The target is the large subunit of 2-oxoglutarate carboxylase from Peptococcaceae, or possibly a part of it. The site spans the strands near its N-terminus and a second patch of short strands and loops, rich in methionine and proline. The binder is a 69-residue miniprotein with three helices and a C-terminal strand.

Target sequence: MKKFRIKVNGQEYEVEVEEIGQEKPKQGSSPKPFSSQPSAGNGNIVAPMPGVVTAVKIKAGDLVRSEQPLLTLEAMKMENEIPADRSGVVKEVLVKEGQGVGAGELLVVIV

Starting binder: SSENMRRVLMEIKRQFKRNGSMSLEDVAKIGSKYGVTDPEEIKDAIYFRLWLMNGPGKPYRIRVRKLNQ

Backbone model:
Amino acid sequence: MKKFRIKVNGQEYEVEVEEIGQEKPKQGSSPKPFSSQPSAGNGNIVAPMPGVVTAVKIKAGDLVRSEQPLLTLEAMKMENEIPADRSGVVKEVLVKEGQGVGAGELLVVIV
Amino acid sequence: SSENMRRVLMEIKRQFKRNGSMSLEDVAKIGSKYGVTDPEEIKDAIYFRLWLMNGPGKPYRIRVRKLNQ
């Protein structure tokens, strides 16, 4: 967790930022050999801001590539394409066109 | 304020595309330019910056607190 102080329009604010979704190892009596390391994101695609889903370009079962556009989000009359953070198969699409979402809300799971 | 917030978010996106990075001070300057003072709007701007910087798969918890009474 990091704390910052910023000044916006003459007003000072304290900002706390914490990355969430970190898991603690639960099994580790001995490490197993690995042929590779994680090379991509975790596949839990989240919204950048509150808005409304305007297009869903994929469905469960689709094969996607890292950075491939998955859906679009309209926020404040601004359209944002939401990309995959890894290659893989779409496990689940948690939102539908016309659905409102909040910042950080889970939209798509890629496995 | 929603129009001002739209301009803040558009400017954040534009600066990020131009420069490849952004600081919290950059977000603060943009917020000041468009007169944004609501802690929730500032939170959303900072979240958007982090989302652009680190990608859509890293969720964050952000708290913004006004320091003056």

All structures and outcomes here are computed predictions, not laboratory measurements. Each step makes a change to the incumbent, the best binder so far, and is judged against it.

Step 1 is L9D, in the binder's first helix, where Leu9 rests against target Met49 and Met78. The variant looks like a far worse binder than the incumbent in the prediction. No reliable complex emerges, probably because a carboxylate is costly to bury against methionines that offer it no polar partner.

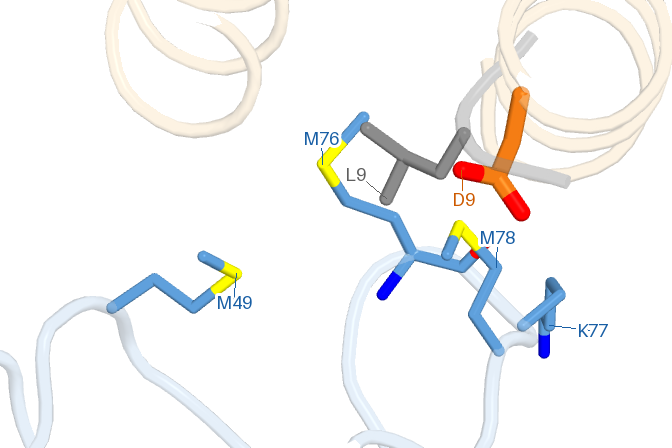
L9D beside target Met49, Met76, Lys77 and Met78, with the old side chain in gray, the new one in orange and target residues in blue. Dashes in these pictures mark polar contacts in a single prediction; the text follows the consensus of the predictions, so the two can differ.

Step 2, W51V, falls in the third helix. Binder Trp51 hydrogen-bonds to the backbone of target Val46 and contacts Pro48, Ile82 and Pro83. The change is predicted to make the design bind much worse, and its placement on the target becomes uncertain. Valine has neither the indole's broad surface nor its hydrogen-bond donor, and both losses may matter.

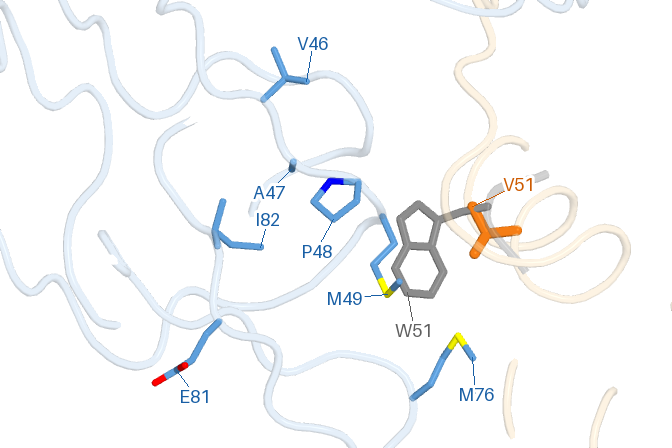
W51V with target Val46, Ala47, Pro48 and Ile82.

Step 3 is F48L, in the same helix, where binder Phe48 meets target Pro48, Met49 and Met78. After the change, the modelled binder holds on about as tightly as the incumbent, which stays in place. Leu48 contacts target Met76 and Met78. Binder Asp44 and Tyr47 pick up contacts with the methionine patch while the first helix loses some, so the gains and losses may cancel.

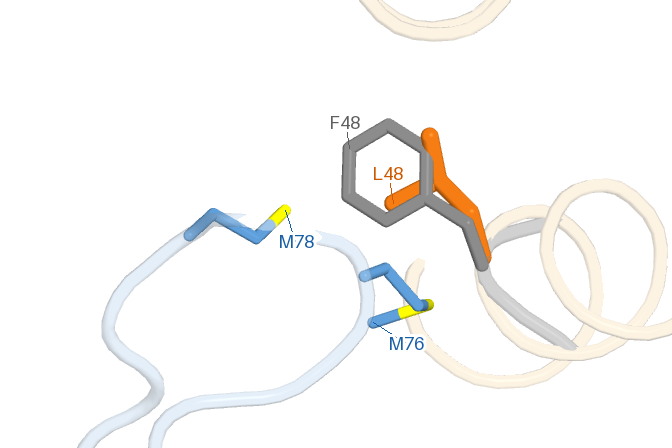
F48L with target Met76 and Met78, the old binder superimposed on the new pose.

Step 4, L50M, alters a third-helix leucine that lies against target Val17. The change spares predicted affinity and is not kept. Met50 only grazes Val17, while binder Trp51 gains contact with target Ala47. A close fit to Val17 from this position appears dispensable.

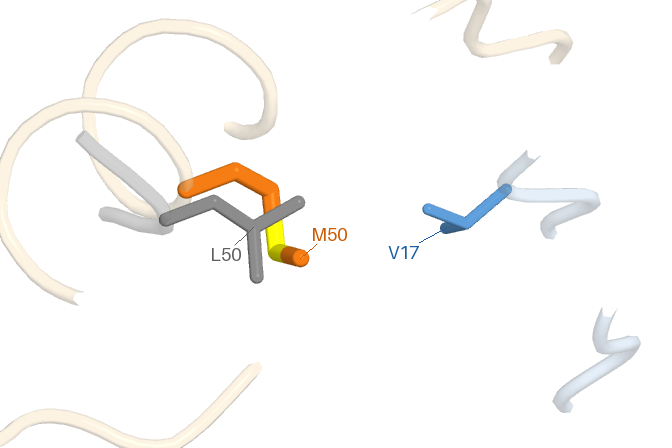
L50M with target Val17.

Step 5, W51Y, returns to the binder tryptophan that bonds to target Val46 and sits among Pro48, Ile82 and Pro83. Once tyrosine is introduced, the predicted interaction weakens, and no dependable binding mode is found. The loss is smaller than with valine, suggesting that an aromatic ring helps but does not reproduce the indole's shape and donor geometry.

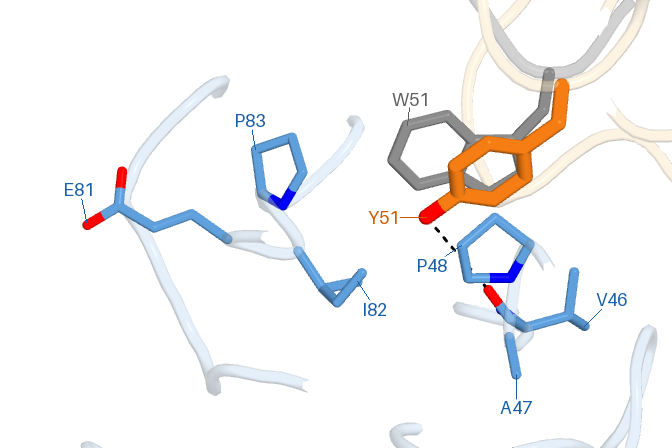
W51Y with target Val46, Pro48, Ile82 and Pro83.

Step 6 is P56S, in the loop after the third helix. Binder Pro56 touches target Ile45, Pro83 and Asp85 and makes a main-chain hydrogen bond with Val46. We would expect binding to be weaker than the incumbent's, and the model settles on no clear arrangement. Serine could keep the main-chain bond, so the likelier cost is losing proline's rigidity and compact nonpolar ring.

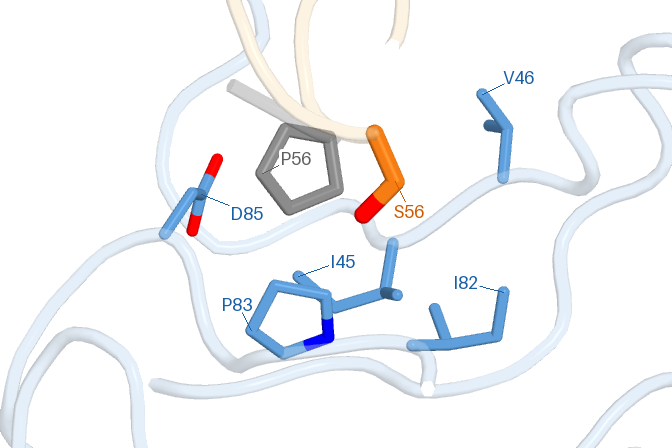
P56S with target Ile45, Val46, Pro83 and Asp85.

Step 7, Y60W, lies in the binder's strand, where Tyr60 contacts target Glu19. The variant looks like a better binder in the prediction and becomes the incumbent. Trp60 extends across target Val17, Glu18 and Glu19, although binder Ala28 loses contact with target Ile6. The larger ring probably covers more of the strand's nonpolar surface, including the glutamates' aliphatic stems.

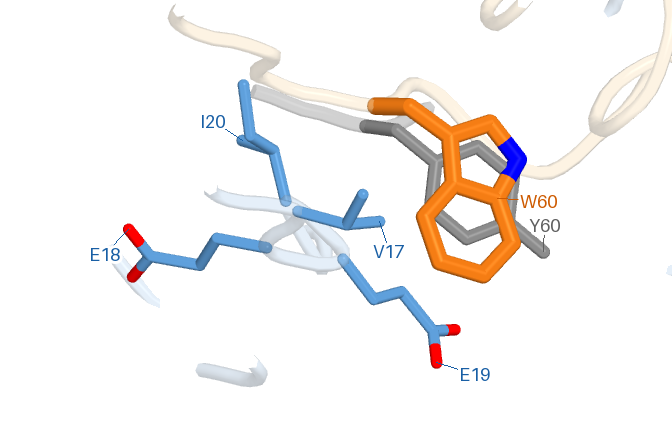
Y60W with target Val17, Glu18, Glu19 and Ile20.

Step 8 is S32D, in the second helix, where binder Ser32 hydrogen-bonds to the backbone of target Asn9. The change makes the design bind worse in the model. Asp32 still forms a hydrogen bond to that backbone, so the contacts do not explain the loss. The cost of stripping water from a charged group is one possibility.

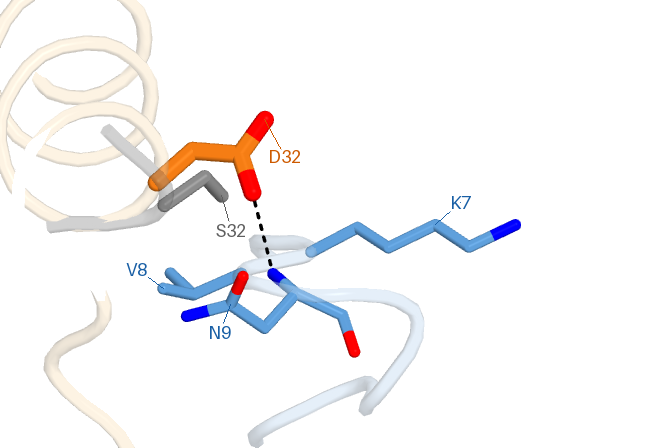
S32D with target Lys7, Val8 and Asn9.

Step 9, P56M, revisits the binder proline that adjoins target Ile45, Pro83 and Asp85 and bonds to Val46. Afterwards the binder is predicted to hold on far more loosely than the incumbent, and its position cannot be trusted. With serine also unfavorable, the result suggests that proline's shape and backbone restraint matter more than hydrophobicity alone. Methionine may also be too long for the space.

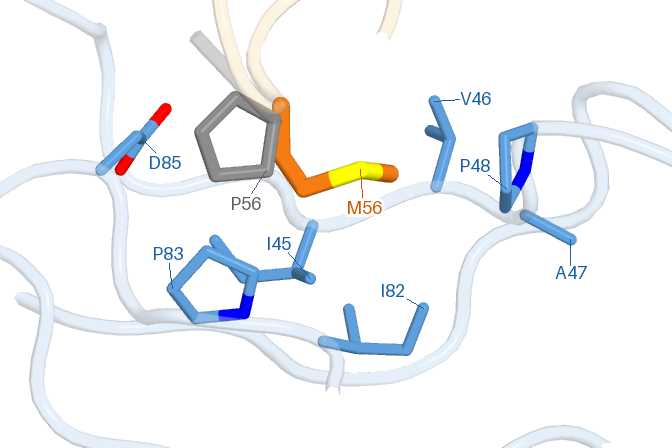
P56M with target Ile45, Val46, Pro83 and Asp85.

Step 10 is L67K, just beyond the binder's strand. Leu67 touches target Arg5, Glu12, Tyr13 and Glu14, and its main chain bonds to Gln11 and Glu12. The change leaves predicted affinity about the same and is not adopted. Lys67 keeps those hydrogen bonds but brings a positive charge near target Arg5. Binder Arg65 loses its salt bridge to target Glu14 as binder Arg63 gains one to Glu16. The preserved backbone pairing probably matters more here than the side chain.

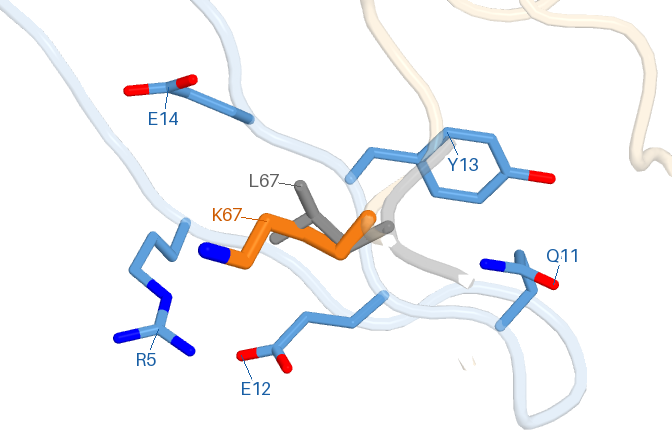
L67K with target Arg5, Gln11, Glu12, Tyr13 and Glu14.

Step 11, P59A, lies at the start of the binder's strand, where Pro59 touches target Ile20 and pairs with its backbone. Once alanine is introduced, the computed interaction strengthens greatly, and this variant, which retains Y60W, becomes the incumbent. Ala59 keeps the same contacts. Elsewhere, binder Trp51 gains target Val46 and Ala47, and binder Ala28 regains target Ile6. Removing proline's constraint may let the strand relax and the helices seat better, though the local contacts do not account for so large a gain.

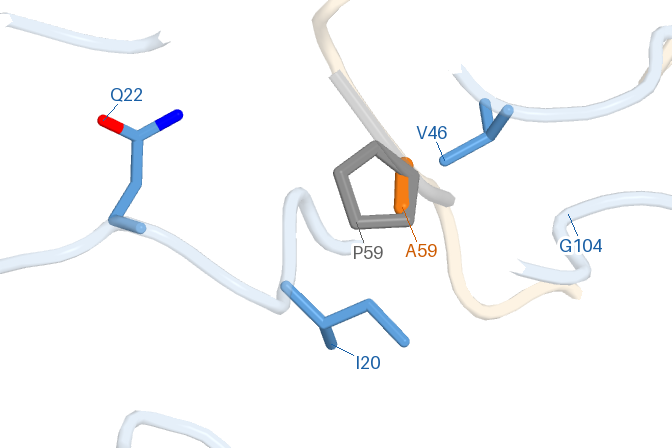
P59A with target Ile20, Gln22, Val46 and Gly104.

Step 12 is K58V, in the loop before that strand, where binder Lys58 lies against target Glu19. Binding is expected to be weaker than the incumbent's. Val58 still touches Glu19, but binder Ala28 again loses target Ile6. Lysine's charge may suit this acidic stretch even without a salt bridge, or a β-branched residue may fit the loop poorly.

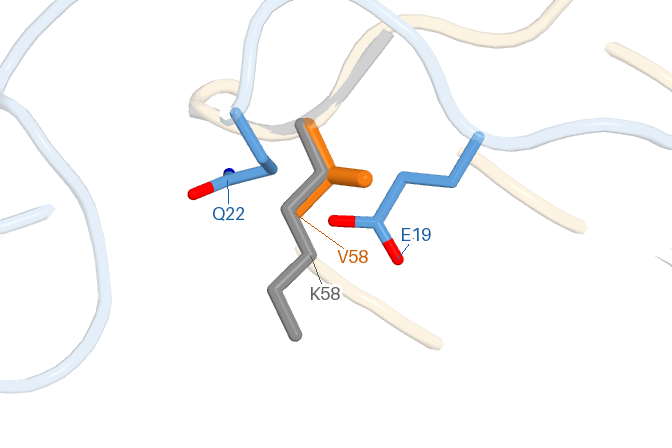
K58V with target Glu19 and Gln22.

Step 13, G31L, is in the second helix, where binder Gly31 only brushes target Val8. The variant looks like a better binder in the model and takes over as incumbent. Leu31 makes full contact with Val8, which binder Ile42 no longer touches. Leucine plausibly fills a small hydrophobic gap, and it also favors a helix more than glycine does.

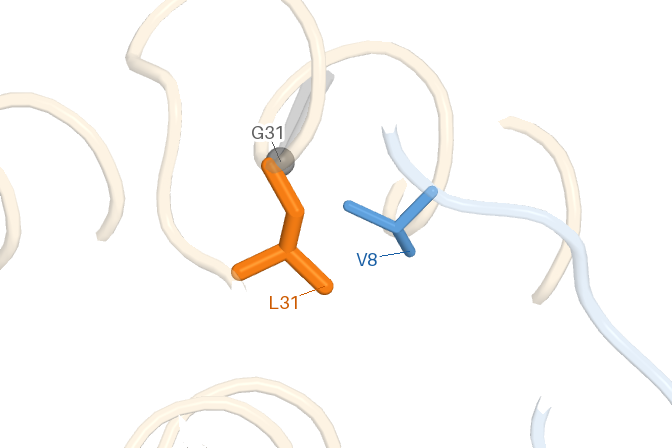
G31L with target Val8.

Step 14, L31W, replaces the binder leucine now resting on target Val8. The change is predicted to make the design bind far worse. Trp31 contacts target Tyr13 instead. Binder Ala28 loses target Ile6, binder Thr37 loses its hydrogen bond to target Tyr13, and binder Ser32 shifts its bond from the backbone of target Asn9 to the side chain. Despite some new contacts nearby, the indole appears too large for the gap and displaces its neighbors.

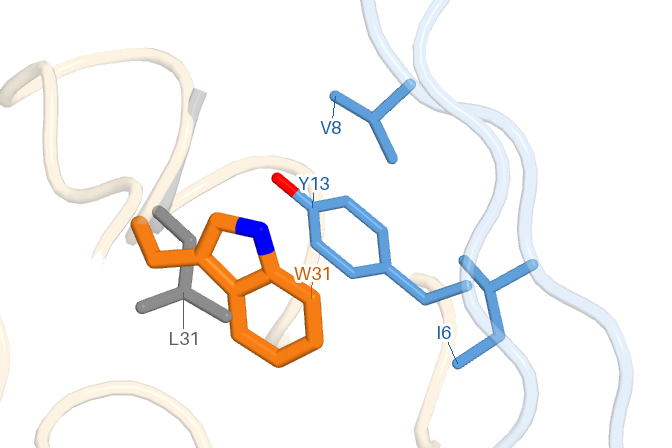
L31W with target Ile6, Val8 and Tyr13.

Step 15 is R6F, in the first helix, where binder Arg6 touches target Met76. After the change, the modelled binder holds on much more loosely than the incumbent. Phe6 reaches target Met76, Lys77 and Met78, so the wider contact does not explain the result. Arginine's charge or flexibility may be useful at this position.

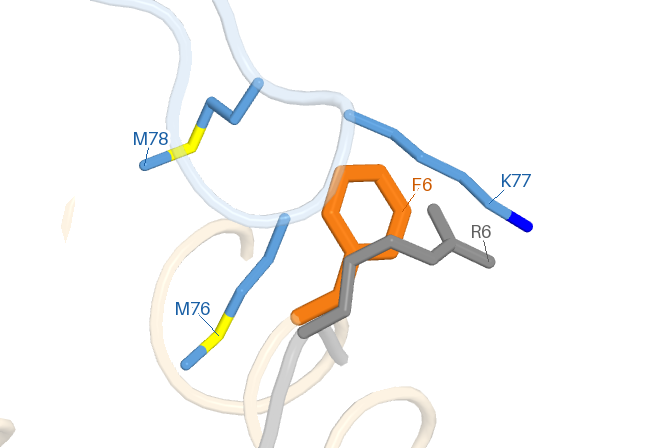
R6F with target Met76, Lys77 and Met78.

Step 16, G35E, is in the loop after the second helix, where binder Gly35 is marginally in contact with target Asn9. The change has no clear effect on predicted affinity, and the incumbent stands. Glu35 remains just as peripheral and probably faces solvent. A new hydrogen bond from binder Lys13 to target Asn80 brings no evident benefit.

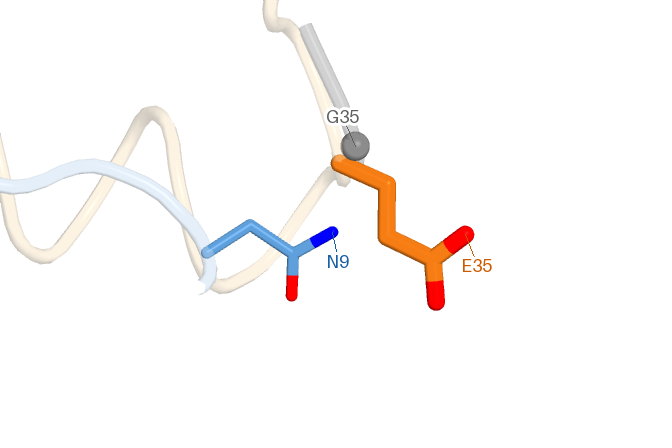
G35E with target Asn9.

The best design overall is G31L/P59A/Y60W. It is predicted to bind far better than the starting binder, and its interface is modelled with confidence.

Final binder: SSENMRRVLMEIKRQFKRNGSMSLEDVAKILSKYGVTDPEEIKDAIYFRLWLMNGPGKAWRIRVRKLNQ

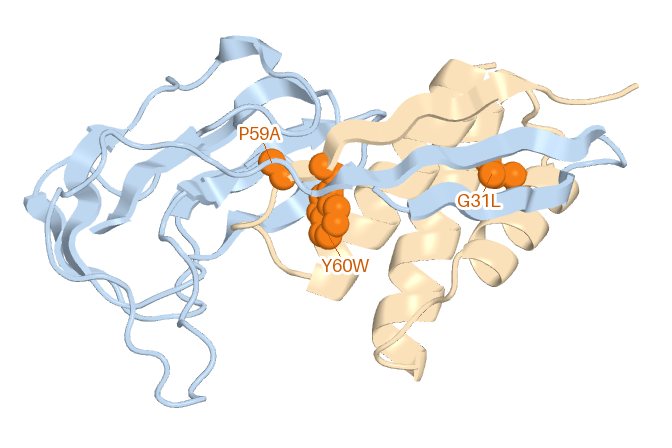
The final complex, with the target in pale blue, the binder in pale orange and side chains that differ from the start as orange spheres.

The predictions favor a binder that pairs a strand with the target's backbone at Glu12, Glu14, Glu16, Glu18 and Ile20, with binder Arg61, Arg63 and Arg65 answering the glutamates. Along that strand they prefer alanine to proline at binder position 59 and tryptophan to tyrosine at 60, over target Val17 and Glu19. Just before it, lysine suits 58 better than valine. The second helix does best with a medium aliphatic residue at 31 against target Val8, and a neutral serine at 32 beside target Asn9.

On the other patch, the predictions favor binder Trp51 and Pro56, which both bond to target Val46 and contact Pro83. They also favor nonpolar Leu9 against target Met49 and Met78, and Arg6 beside target Met76. Binder positions 35, 48, 50 and 67 tolerate the substitutions tried. The changes to avoid are aspartate at 9 or 32, phenylalanine at 6, tryptophan at 31, a smaller side chain at 51 and loss of the proline at 56.